# Fitting a nanobody to a probable molybdenum cofactor guanylyltransferase

Let's begin with the surface our nanobody covers: the side of a helix, the loop that follows it, a short strand and some neighbouring loops. They belong to a probable molybdenum cofactor guanylyltransferase from Halobacteriales. Every structure and binding effect we discuss is computed, and nothing has been measured.

Here is the target: MNSHKSEAVRDEGMSDRDRPRVRGVVLAGGRSTRFGDADKALATFEGRPLVVRAVDAVAAATEGPPLLSVATDAQAERLGDVLGDRPVEPVRDDPSLSGPLAGLSAAVAATGAPWLFACACDMPLVSPESVEALRARITESGAPAPGDTRGERVDAVVPVVDGCDQPLHALYRRAALDDALGDLAAGDALMGLLDELSVERVAADAVDAPLAEATTNVNTRGDLAALRERDPRE

And here is the starting nanobody: QVQLQESGGGLVQPGGSLRLSCAASGFTDNSGYMSWVRQAPGEGREWVSSIGSDLRVLYYADSVKGRFTIARDNVKNTLYLLMDSLKSDDTAVYYCARFDPKLATMSWGQGTQVTVSS

Co-folded model of the target and the binder:
């Protein structure tokens, strides 16, 4: 039973005030969500569909039902079948954009939370701990936390793993994301979004959380088999 | 057609209590979770609490834990929110919502105003 103290914070560098609210977003729509003719989100890892793993991990570290962005009503129904009573709020991808941007735009429109955590469905090892480590870096307005020496407003917190940004395991300040998405057109790439934002990049070894493992994604059934041989540290 | 109608809002002083009700109709079974969601002036929606069809509480916002209690009566098809120790920050329109797992859609009520002021 957790305390109701609105001023309680985690010990991991959080301020004495309430943490900014973060709404979770699980991105299930888009073109690269299939293993051949099957939906990746429905593939299983250690007995659980990938979408269930993502929703459970995101829900444990964010406020309210995670938003679940989907491309079609038929996809929403299939994912709903495996999610059961898990609280999710389905949203339809923004038709004026494509790929992950379509889901992010839908999520921005569906919530007034000051921050969003965006999570791709193809990361079987996503964990609440990796989300919490990123949350420790934010304030509601994006202003530096007391005692923080970075000095700049932060619009996004993005892990870097093996030199690559992980924008689909990342925090976004809602107002900044909304503004940046308003400047994009169909066909624009997700990395162009980051160019519009003030991004804090977090190296995987800079936090005491398994960011490299959490952001491991799968593209084939062989990738899933390779993960099954590993012993997850969580 | 799914219809959700909230009631029980009003003006109350800080430290007071209210009971919200949501009468639900237009569906053939009690599957799917139900929620209370609030929206304060000039702010976005905040999920307050959710409860499953098996009557397990699924969620309380940290801001309301220990003060608010969600309850659901599957015989009367009614959702409740018992609100104690109200603060000015609880001032908002409170909406009832129901997730339909067969259609994967949310249905929303029209809302009831709660105002906490001295």
């Amino acid at each position: 039973m957790n305390s109701h103290k609105s001023e309680a914070v985690r010990d991991e560098g959080m301020s004495d005030r309430d943490r900014p609210r973060v709404r979770g977003v699980v991105l299930a729509g888009g073109r690269s969500t299939r293993f051949g003719d099957a939906d990746k989100a429905l593939a299983t890892f250690e007995g659980r569909p990938l979408v269930v793993r993502a929703v459970d991990a995101v829900a444990a570290a964010t406020e309210g039902p995670p938003l679940l962005s989907v491309a079609t009503d038929a996809q929403a129904e299939r994912l709903g079948d495996v999610l059961g009573d898990r609280p999710v709020e389905p949203v339809r991808d923004d038709p004026s954009l494509s790929g992950p941007l379509a889901g992010l735009s839908a999520a921005v429109a569906a919530t007034g939370a000051p921050w969003l955590f965006a999570c791709a469905c193809d990361m079987p090892l996503v964990s609440p701990e990796s989300v919490e480590a990123l949350r420790a870096r934010i304030t509601e307005s994006g202003a530096p936390a007391p005692g923080d020496t970075r000095g700049e407003r932060v619009d996004a917190v993005v892990p870097v793993v093996d030199g690559c940004d992980q924008p689909l395991h990342a925090l976004y300040r809602r107002a900044a994301l909304d503004d940046a998405l308003g400047d994009l057109a169909a066909g624009d790439a997700l990395m162009g979004l980051l160019d519009e934002l003030s991004v804090e990049r977090v190296a995987a070894d800079a936090v005491d959380a398994p960011l490299a493992e959490a952001t491991t994604n799968v593209n084939t059934r062989g990738d899933l088999a390779a993960l099954r041989e590993r012993d997850p540290r969580e | 057609q799914v219809q959700l109608q909230e009631s029980g809002g009003g003006l109350v002083q800080p430290g007071g209590s209210l009971r919200l009700s949501c009468a639900a109709s237009g569906f053939t079974d009690n599957s799917g979770y139900m929620s209370w969601v609030r929206q304060a002036p000039g702010e976005g929606r905040e999920w307050v609490s959710s409860i499953g069809s098996d009557l397990r509480v699924l969620y309380y916002a940290d801001s309301v834990k220990g003060r608010f209690t969600i309850a659901r009566d599957n015989v009367k098809n009614t959702l409740y929110l018992l609100m104690d120790s109200l603060k000015s920050d609880d001032t908002a329109v409170y909406y009832c919502a129901r997730f339909d797992p067969k259609l994967a859609t949310m249905s929303w009520g029209q809302g009831t105003q709660v105002t906490v002021s001295s």

Numbering runs sequentially along each chain, without an antibody scheme. We compare each candidate with the parent sequence, meaning the best design so far.

## CDR3 and the target strand

Our first candidate carries Phe99→Leu in the binder's CDR3, and predicted binding is improved. Both side chains rest against target Pro90, while framework Glu46 loses its contact with target Arg21. Perhaps the smaller leucine fits the proline ring more comfortably, though the contacts don't establish that. Leu99 joins the parent sequence.

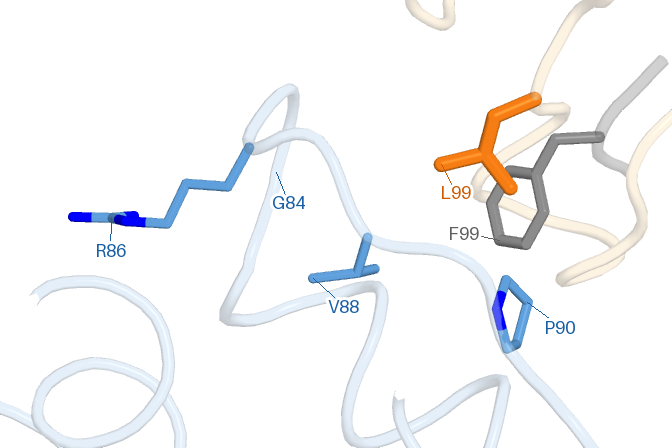
Phe99→Leu beside target Val88 and Pro90, with the old side chain gray, the new one orange and target residues blue. Dashes in these pictures mark polar contacts in a single prediction; the text follows the consensus of the predictions, so the two can differ.

## CDR2 and the target loop

Next we pair Gly52→Arg with Asp54→His, and predicted binding is sharply reduced. In the parent sequence, binder Gly52 grazes target Asp85, and binder Asp54 sits near that same negative charge. The candidate cannot be placed reliably on the target, so we have no new contacts to read, and we cannot separate the edits. Neither is kept.

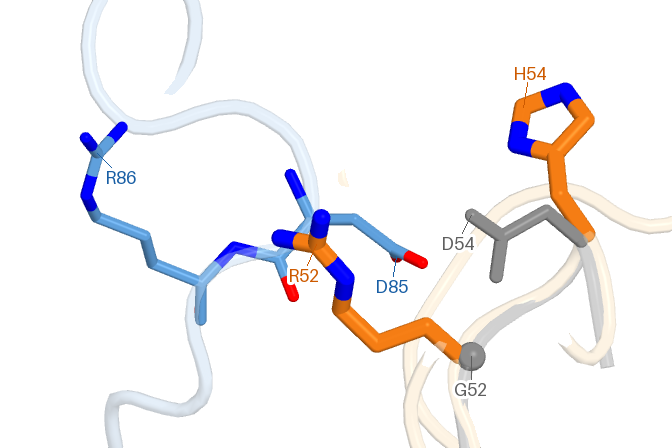
Gly52→Arg and Asp54→His, laid onto the parent sequence's pose near target Asp85 and Arg86.

Asp54→Leu, on its own, also greatly reduces predicted binding. You might expect that removing a negative charge near target Asp85 would help, yet again no dependable pose emerges. The aspartate may support the shape of CDR2, but the contacts offer no explanation. Asp54 stays.

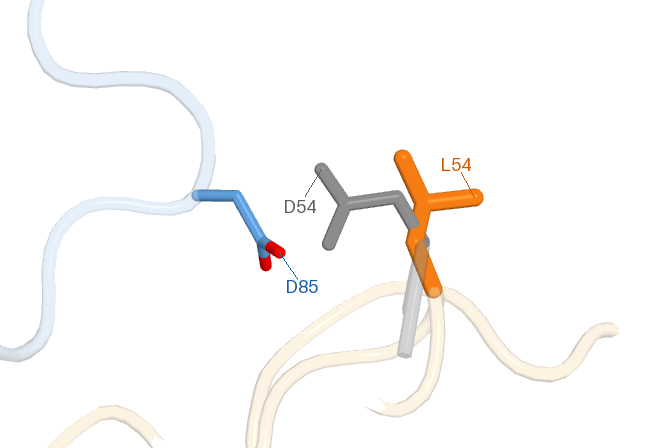
Asp54→Leu, shown with target Asp85.

## CDR3 beside the helix

With Thr105→Ser, predicted binding is essentially unchanged. The threonine has no lasting target contact, and the serine only brushes target Pro90. Along the target helix, binder Lys102 picks up Glu77 and binder Leu103 picks up Ala76 and Leu79, while binder Ala104 lets go of Ala76. These changes may cancel out, and we retain Thr105.

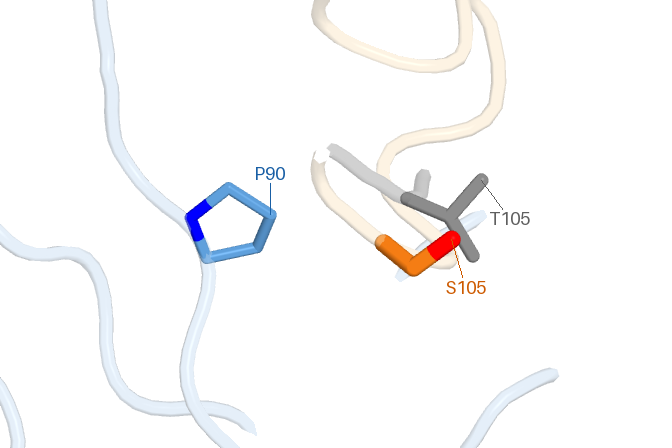
Thr105→Ser, shown with target Pro90.

## CDR1 and the end of the helix

Now take Gly32→Arg in CDR1 together with Leu55→Thr in CDR2: predicted binding is greatly improved. Where the glycine just skims target Asp85, the arginine hydrogen-bonds to the backbone of target Gly80 and Gly84. Helix ends often expose carbonyl oxygens, which suit a long, positive hydrogen-bond donor. Binder position 55 makes no steady contact before or after.

The pose also shifts. Binder Arg45 gains a backbone hydrogen bond with target Gly112, binder Trp47 trades target Glu89 for Glu63, and binder Tyr59 replaces Leu58 against target Pro87. Binder Asp54 is no longer close to target Asp85. This candidate alone cannot divide the credit, and both edits go forward.

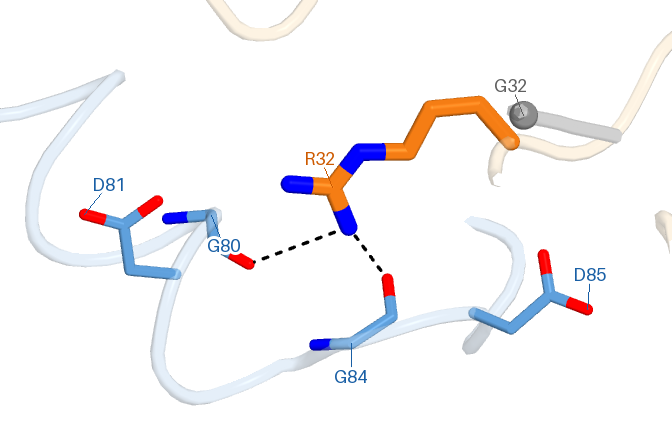
Gly32→Arg, shown with target Gly80, Asp81, Gly84 and Asp85.

Arg32→Gln reduces predicted binding. The shorter, neutral glutamine only just reaches target Gly84, and the arginine's hydrogen bonds disappear. Binder Tyr33 and Ser53 also lose backbone hydrogen bonds to target Asp85, suggesting that the effect spreads to neighbours. We keep the arginine.

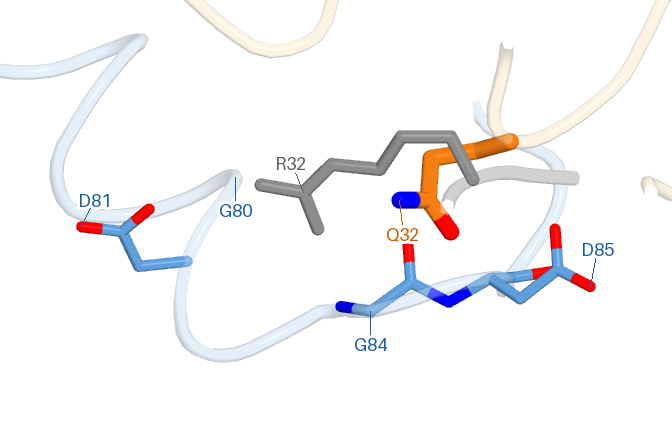
Arg32→Gln, shown with target Gly80, Gly84 and Asp85.

When we make the reversal, Arg32→Gly, predicted binding is again reduced. Glycine holds no stable contact, the pose moves, and binder Tyr33 and Ser53 lose their hydrogen bonds to target Asp85. Because Thr55 is still present, this isolates a contribution from Arg32 in this parent sequence, which we leave as it is.

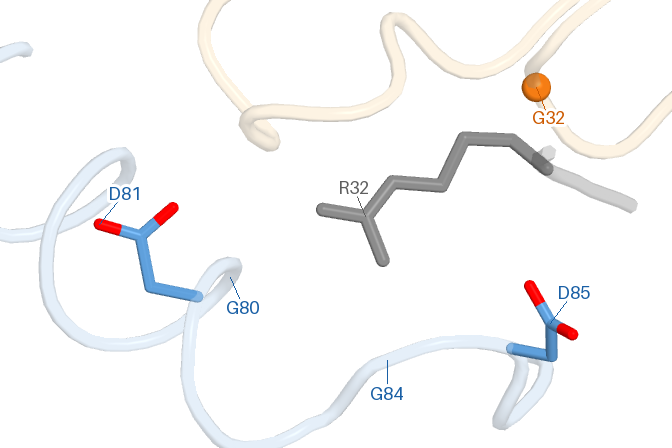
Arg32→Gly, shown with target Gly80, Gly84 and Asp85.

## CDR3 between helix and strand

The edit Ala104→Leu brings a large improvement in predicted binding. Alanine touches only target Ala76. Leucine lies against Ala76, Leu79 and Gly80 on the helix and Pro90 on the strand, and it makes a backbone hydrogen bond to target Arg92.

Elsewhere, binder Arg45 gains contact with target Ala110, and binder Ser53 loses its backbone hydrogen bond to target Asp85. The likely reason for the gain is that leucine fills a nonpolar hollow that alanine leaves mostly empty. Leu104 enters the parent sequence.

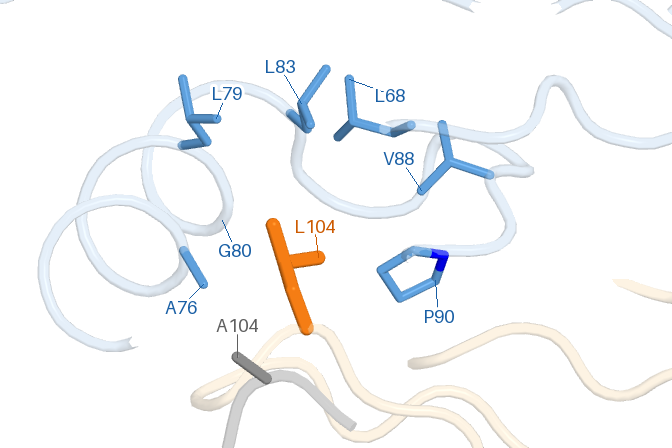
Ala104→Leu among target Leu68, Ala76, Leu79, Gly80, Leu83, Val88 and Pro90.

Next door, Leu103→Ala leaves predicted binding about the same. The leucine's backbone hydrogen bond to target Arg92 gives way to glancing contacts with Ala76, Glu77 and Arg92, and binder Arg45 slips off target Ala110. The large side chain seems dispensable here, but with no gain, the edit is set aside.

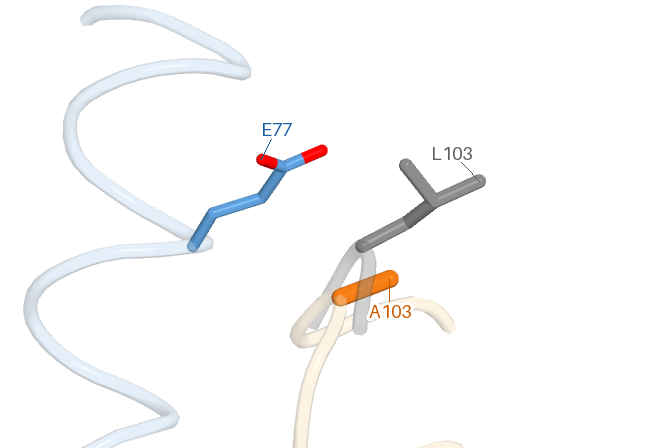
Leu103→Ala, shown with target Glu77.

## CDR1 and CDR2 along the target loop

For Tyr59→Trp, predicted binding holds about level. Either ring lies against target Pro87, so the bigger one apparently adds little. Binder Arg45 again loses its packing against target Ala110, and Tyr59 remains.

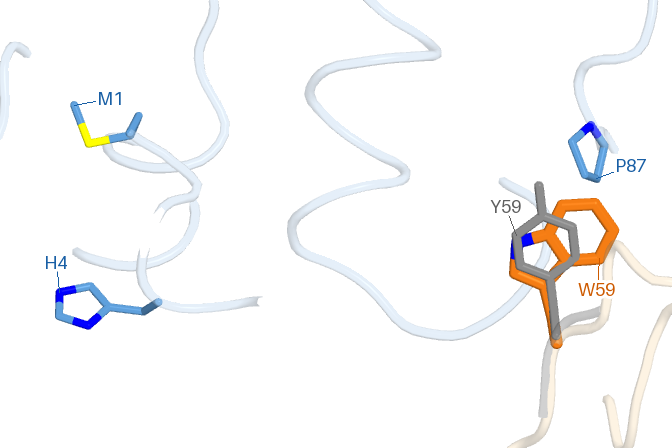
Tyr59→Trp, shown with target Met1, His4 and Pro87.

Combining Ser31→Ile with Tyr59→Ser makes no appreciable difference to predicted binding. Binder position 31 gives up a faint touch on target Asp85, and position 59 leaves target Pro87. Binder Arg32 now leans on Asp85, while the Arg45 contact with target Ala110 goes. The aromatic ring looks optional, although compensation between the edits is possible. We adopt neither.

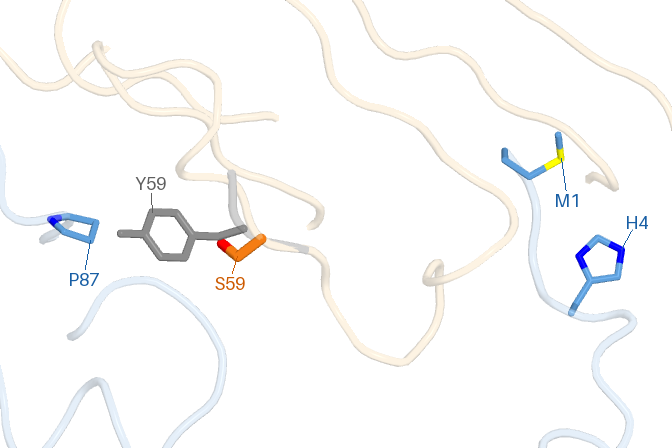
Tyr59→Ser, shown with target Met1, His4 and Pro87.

After Arg32→Tyr, predicted binding is roughly unchanged. In this parent sequence, the arginine hydrogen-bonds only to the backbone of target Gly84. Tyrosine finds no steady partner, and binder Arg45 loses its packing against target Ala110.

The contacts don't explain why tyrosine is tolerated when glutamine and glycine are not. Its bulk may suffice, or Leu104, absent from those earlier candidates, may make this position matter less. Arg32 stays.

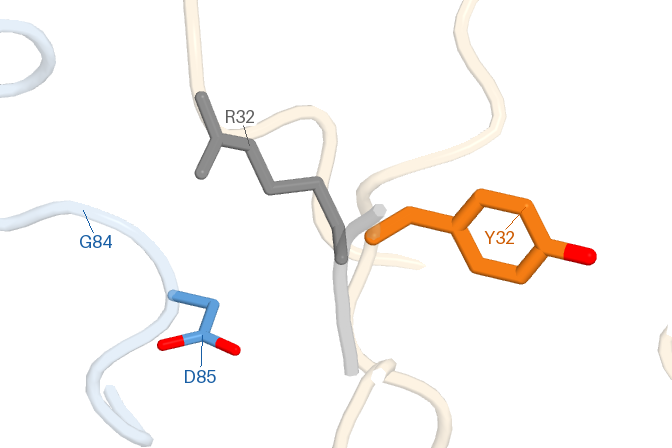
Arg32→Tyr, shown with target Gly84 and Asp85.

Ser53→Met likewise has little effect on predicted binding. The serine's hydrogen bond to target Asp85 vanishes, methionine makes no lasting contact, and binder Arg45 again stops resting on target Ala110. That hydrogen bond may be worth little because water competes for it. We keep the serine.

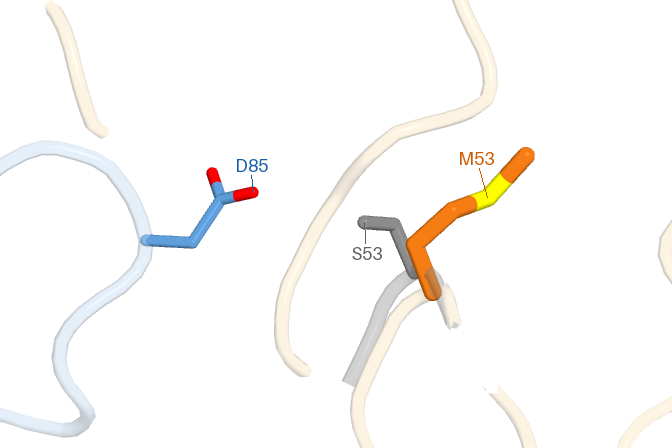
Ser53→Met, shown with target Asp85.

## CDR3 and the helix face

With Leu104→Val, predicted binding is reduced. Valine preserves the backbone hydrogen bond to target Arg92, but it sits against the acidic Asp73 and Glu77 instead of Ala76, Leu79, Gly80 and Pro90. Binder Leu103 moves onto target Gly80 and Val88, binder Lys102 meets target Glu77, and the Arg45 packing on target Ala110 is lost. Valine, like alanine, is probably too short to span the hollow, so Leu104 stays.

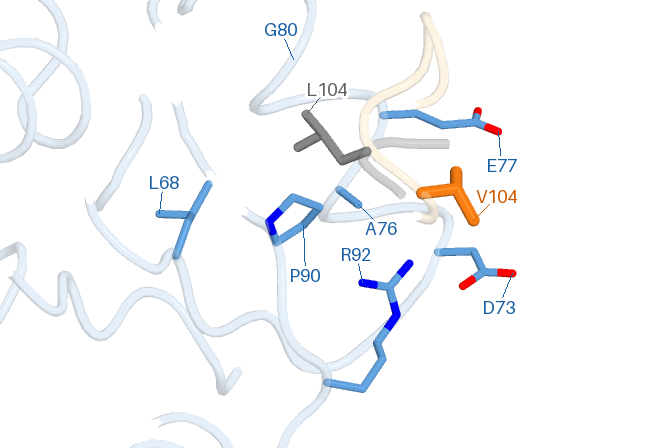
Leu104→Val, shown with target Asp73, Ala76, Glu77, Gly80, Pro90 and Arg92.

## The whole interface

The best design carries Gly32→Arg, Leu55→Thr, Phe99→Leu and Ala104→Leu. Its predicted binding is greatly improved over the start, and its interface is modelled with confidence.

Here is its sequence: QVQLQESGGGLVQPGGSLRLSCAASGFTDNSRYMSWVRQAPGEGREWVSSIGSDTRVLYYADSVKGRFTIARDNVKNTLYLLMDSLKSDDTAVYYCARLDPKLLTMSWGQGTQVTVSS

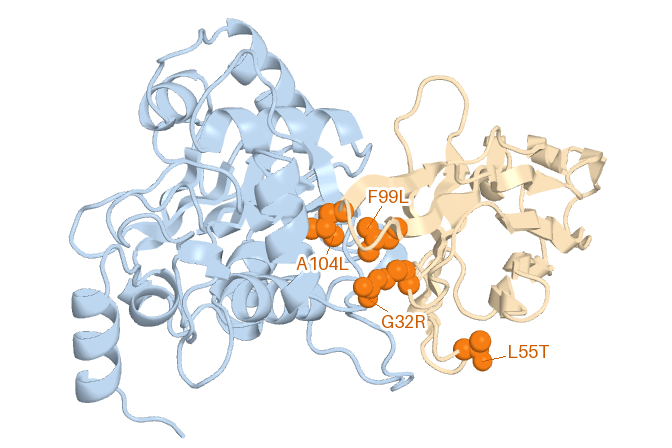
The final complex, with the target pale blue, the binder pale orange and side chains that differ from the start as orange spheres.

So what does this target want from a binder? The predictions favor leucine at binder position 104, bridging helix and strand, and leucine over phenylalanine at 99, against target Pro90. At 32 they favor arginine reaching the backbone near the helix end, though tyrosine does about as well with Leu104 present.

Around these, binder Arg45 and Glu46 form modelled salt bridges with target Glu89 and Arg21, respectively, and binder Tyr33 and Trp47 cover the loops, although no candidate tests these residues. Binder positions 31, 53, 59, 103 and 105 tolerate the edits tried. The predictions argue against shortening Leu104, putting glycine or glutamine at 32, or replacing Asp54, even when its charge looks out of place.